Biochemist: The target is receptor-transporting protein 2-like, from Percomorphaceae: MAQARWSSIFGSKAAELPEEDTWNLEFDDTIVPKNPAAGWKEYIKKANGRFACTTCRRQWPSNKVMVIFHMKLEDGTGTVKVRRCRQSCNRCSEAAMVIPNIEDPTLNALMDTLIGKIRIKCYNEDQGEGHRRYFQDYEVHNPHEPSNCEGCRLGICNQNQNV

The starting design is an 88-residue minibinder: DEDEDEDEDEFDELYMKFYFLYNYKSPEDLKKFLDKIPNEKLKKLLEWAKDEYYSLLKQDEEYASEEIIQEERNLYLFIAGYYAGREQ

Where does it sit?

Structural biologist: Across a lysine-rich surface. Binder helix 1 meets target K45, K46, N48 and N63, while acidic residues on helices 3 and 4 pair with target K45, K46, K117 and K121. Binder Y63, in a loop, rests against target P33, M66, I68 and C85. All structures and binding effects here are computed and would need experimental confirmation.

Biochemist: Should I expect the binder mutations P27L and A84K to boost binding?

Structural biologist: Yes, a boost is predicted. In helix 2, binder P27 only grazes target Y134, whereas leucine lies against target Y138. Position 84, in helix 4, has no steady contact either way. The longer hydrophobic side chain plausibly helps, but the mutations come together and the pose shifts, with binder F20 gaining target P105 and binder Y19 losing target K45. This mutant becomes the reference, the design on which the next mutations are made.

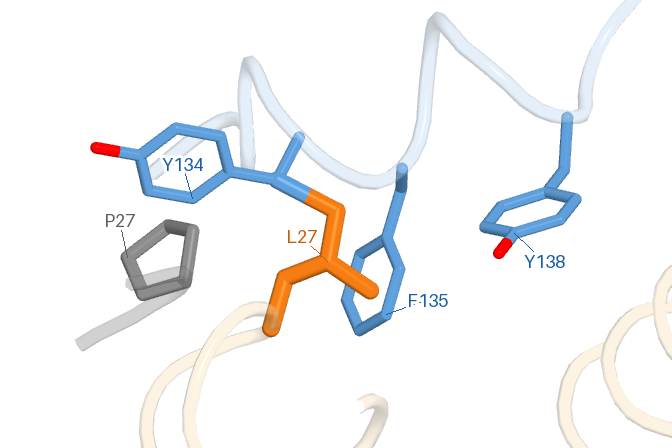
P27L near target Y134, F135 and Y138, with the old side chain gray, the new one orange and target residues blue. The close-ups each come from a single predicted structure, whose polar contacts are dashed; some don't hold up in repeat predictions, and the text doesn't count them.

Biochemist: Is Y19R with E67D expected to enhance or reduce affinity?

Structural biologist: Expected to reduce it sharply, so the reference stays. Binder Y19, in helix 1, lies against target K46 and hydrogen-bonds to its backbone. Binder E67, in helix 4, forms salt bridges with target K117 and K121. Arginine brings positive charge toward lysines and aspartate shortens the acid's reach, but the mutant cannot be placed reliably, so these are only possible causes.

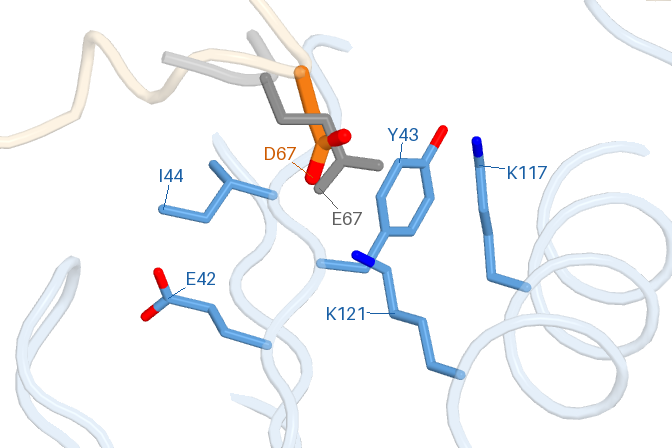
E67D beside target Y43, K117 and K121.

Biochemist: Is the mutant with L27Y and Y53K predicted to bind more strongly?

Structural biologist: No, it is predicted to bind far more weakly, and is dropped. Binder L27 touches target Y138, where a bulkier ring may not fit. Binder Y53 has no steady target contact, though it could support helix 3 within the fold. Without a dependable pose, I cannot separate these possibilities.

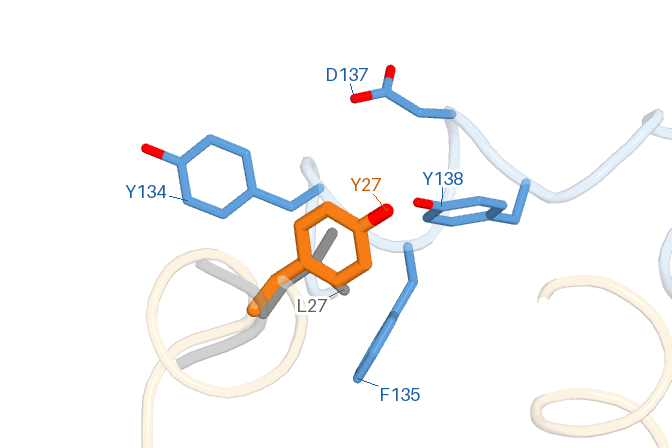
L27Y laid onto the reference pose, near target Y134, F135 and Y138.

Biochemist: Does M16L with E67D weaken or strengthen the grip?

Structural biologist: It weakens the modelled grip, so neither is kept. In helix 1, leucine retains M16's backbone hydrogen bond to target N48, but trades packing against that residue for target P61. Binder D67 still reaches target Y43 and K121 but loses the K117 salt bridge, as might happen with a shorter acid. Either change could be responsible.

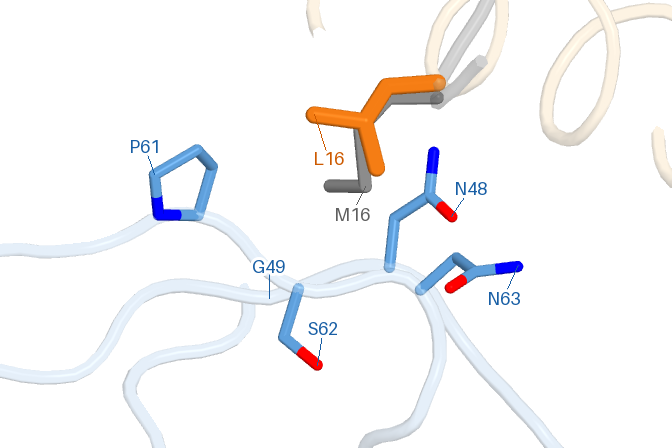
M16L among target N48, P61, S62 and N63.

Biochemist: Should F20L with R73K go into affinity maturation?

Structural biologist: No, the pair is predicted to undermine binding badly. Binder F20, in helix 1, covers target P105 and T106, while R73, in helix 4, makes no lasting contact. Leucine may cover that helical patch less well than a broad ring, although the mutant's placement is too uncertain to show this.

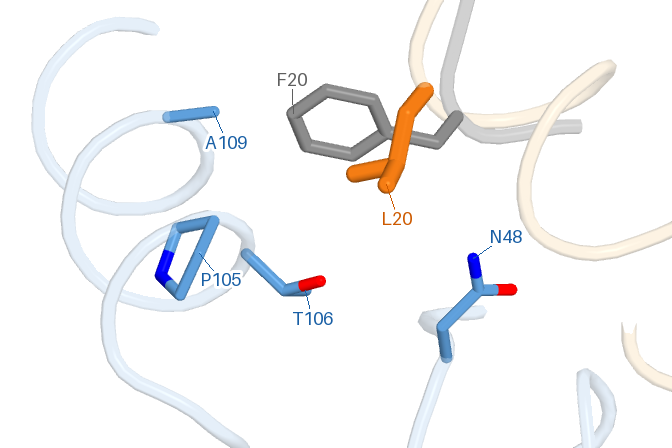
F20L laid onto the reference pose, near target P105, T106 and A109.

Biochemist: Is the effect of Y19F with E62V on affinity positive, negative or null?

Structural biologist: Strongly negative in the prediction, so the reference stands. Phenylalanine lacks the hydroxyl that binder Y19 offers the target K46 backbone. Valine removes the charge that pairs binder E62, in the loop, with target R83. Either loss could matter, and no trustworthy pose emerges.

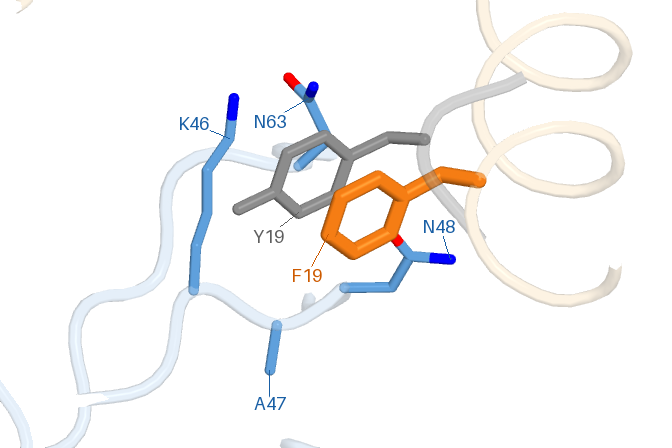
Y19F beside target K46, A47, N48 and N63.

Biochemist: Should I expect Y22M with W48H to boost binding?

Structural biologist: Yes, a boost is expected, and this becomes the reference. In helix 1, methionine gives up Y22's contact with target F135. In helix 3, histidine only brushes target N63, as tryptophan does. Those contacts do not explain the gain, but the accompanying shift might: binder E13 gains a salt bridge to target R50 and binder Y63 regains target P33 and I68, although binder E71 loses target K117.

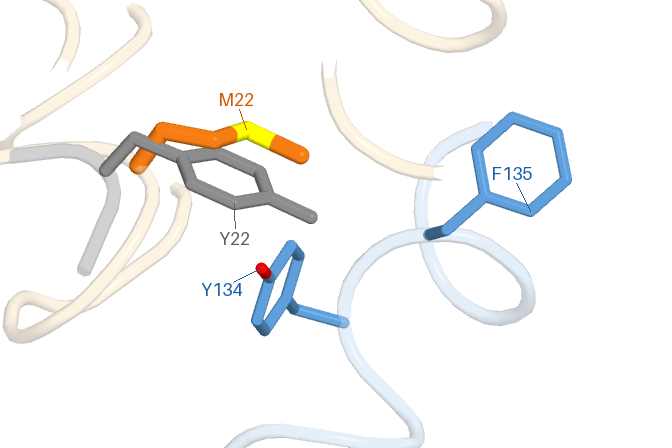
Y22M near target Y134 and F135.

Biochemist: Is Y19Q with E52F expected to enhance or reduce affinity?

Structural biologist: Expected to reduce it greatly, so both are discarded. Binder Q19 only skims target K46 and loses the hydrogen bond to its backbone. In helix 3, F52 lies against target K46 and K64 but cannot replace glutamate's salt bridges to them. The pose also shifts, costing binder Y63 much of its packing.

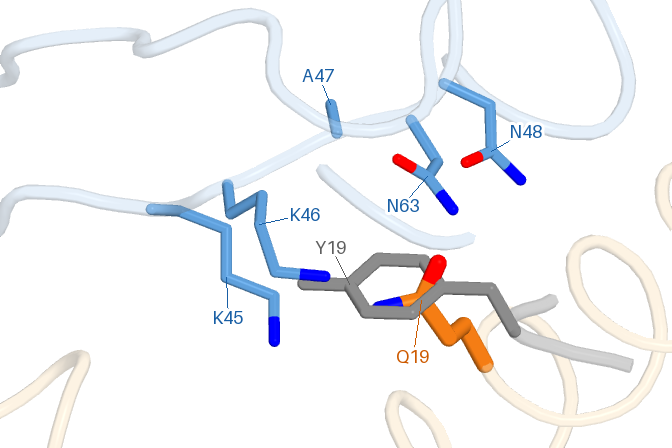
Y19Q near target K46, N48 and N63.

Biochemist: Is the mutant with E52F and E71L predicted to bind more strongly?

Structural biologist: No, far more weakly by prediction, and the reference holds. Besides the E52 salt bridges, it gives up the helix 4 carboxylate that pairs with target K45 and hydrogen-bonds to target Y43. There is no reliable pose, but hydrophobic side chains seem poor substitutes for acids facing these lysines.

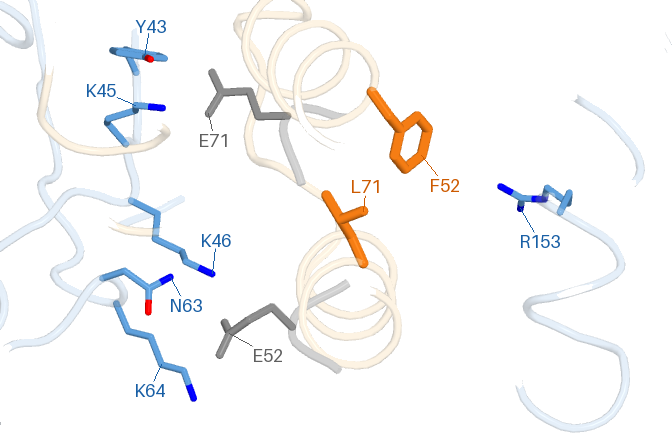
E52F and E71L laid onto the reference pose, near target Y43, K45, K46 and K64.

Biochemist: Does N23L with E52D weaken or strengthen the grip?

Structural biologist: It severely weakens the predicted grip and is set aside. Binder N23, in helix 1, hydrogen-bonds to target K45, which leucine's side chain cannot do. Aspartate keeps the charge at 52 but may fall short of target K46 and K64. With the pose unresolved, I cannot apportion the loss.

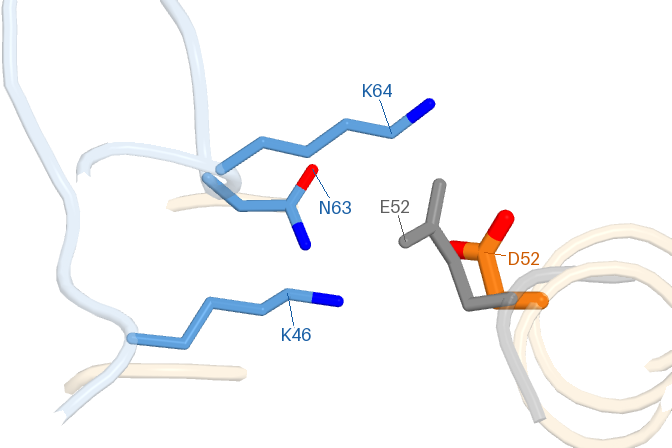
E52D laid onto the reference pose, beside target K46, N63 and K64.

Biochemist: Should D9E with M16F go into affinity maturation?

Structural biologist: No, it is computed to undermine binding. Both helix 1 positions actually gain contacts: D9 merely grazes target P61, whereas E9 pairs with target R91, and F16 adds target G49 and R50 to methionine's neighbours. However, the binder shifts, its F20 losing target A109 and its Y63 losing target P33 and I68. Those losses may outweigh the local gains.

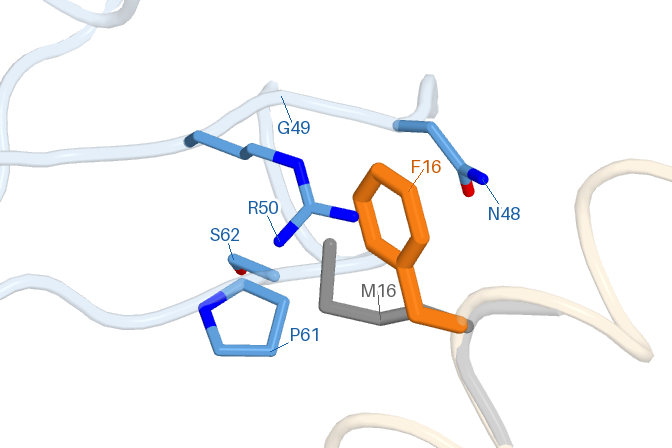
M16F with the old binder laid onto the new pose, near target N48, G49, R50 and P61.

Biochemist: Is the effect of N23Y with L77Y positive, negative or null?

Structural biologist: Predicted to be very negative, so neither is carried forward. A large ring at binder position 23 may disrupt the hydrogen bond to target K45. Binder L77, in helix 4, scarcely reaches target C152, and the mutant's placement is too doubtful to say what tyrosine does there.

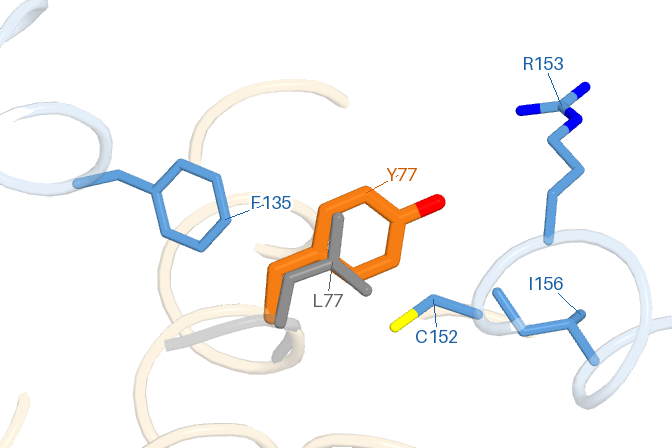
L77Y laid onto the reference pose, near target F135, C152, R153 and I156.

Biochemist: Should I expect Q70R with E72K to boost binding?

Structural biologist: No, expect a steep decline, leaving the reference unchanged. In helix 4, Q70 has no steady partner, but E72 forms a salt bridge with target K46. Reversing that charge and adding arginine nearby probably repels this basic surface, though no dependable pose confirms it.

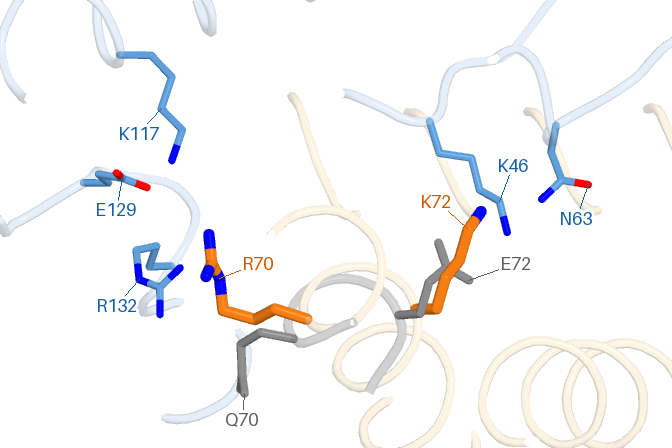
Q70R and E72K laid onto the reference pose, near target K46, K117 and R132.

Biochemist: Is D3P with D12T expected to enhance or reduce affinity?

Structural biologist: Expected to enhance it, making this the reference. Position 3, in the N-terminal loop, has no steady contact before or after, and T12, in helix 1, touches target P61 just as aspartate does. The benefit may be indirect. As the pose shifts, binder H48 and E52 gain hydrogen bonds to target N63, and binder K25 gains a backbone hydrogen bond to target Y134, while binder F20, F78 and Y82 lose some packing.

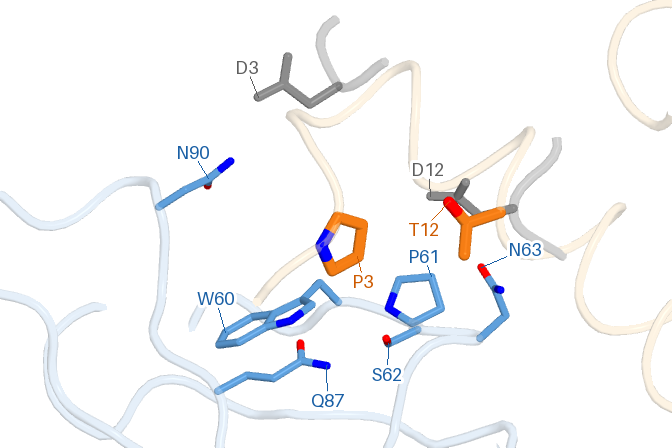
D12T and D3P with target W60, P61, S62 and N63.

Biochemist: Is the mutant with K43F and Q70E predicted to bind more strongly?

Structural biologist: No, predicted binding is comparable, so the reference is retained. The pose moves, but neither position 43 in helix 3 nor 70 in helix 4 engages the target steadily, before or after. An extra acid without a partner may offer little.

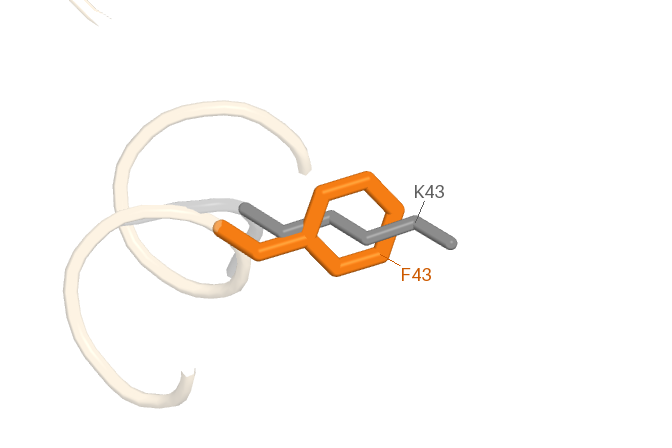
K43F, with no target residue close enough to be drawn.

Biochemist: Which design is best overall?

Structural biologist: The one carrying D3P, D12T, Y22M, P27L, W48H and A84K. It is predicted to bind far better than the start, with a confidently modelled interface: DEPEDEDEDEFTELYMKFYFLMNYKSLEDLKKFLDKIPNEKLKKLLEHAKDEYYSLLKQDEEYASEEIIQEERNLYLFIAGYYKGREQ

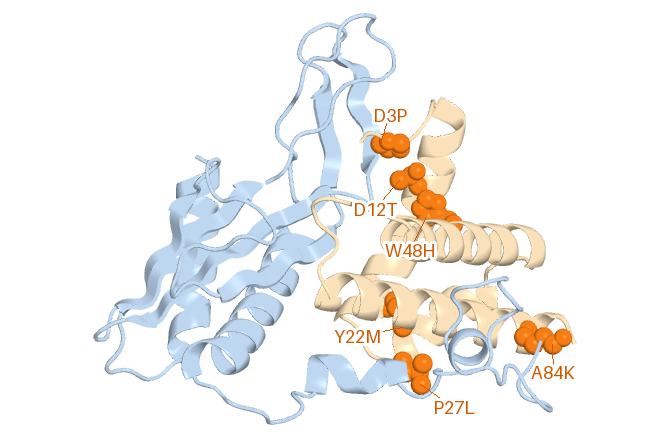
The final complex, with the target pale blue, the binder pale orange and side chains that differ from the start as orange spheres.

Biochemist: What does this target want from a binder?

Structural biologist: The predictions favor glutamates that reach its lysines: binder E52 for target K46 and K64, E67 for K117 and K121, E71 for K45, and E72 for K46. They also favor keeping hydrogen-bonding side chains, with binder Y19 at the target K46 backbone, N23 at K45 and H48 at N63.

Around that polar centre, the preferred binder has flexible M16 against target N48 and P61, aromatic F20 against P105 and T106, aliphatic L27 against Y138, and Y63 on the patch around M66 and I68. Because the mutations come in pairs, each individual preference is an inference. The predictions argue against shortening or removing the paired acids, placing positive charge beside the target's lysines, and gaining local contacts at the expense of packing elsewhere.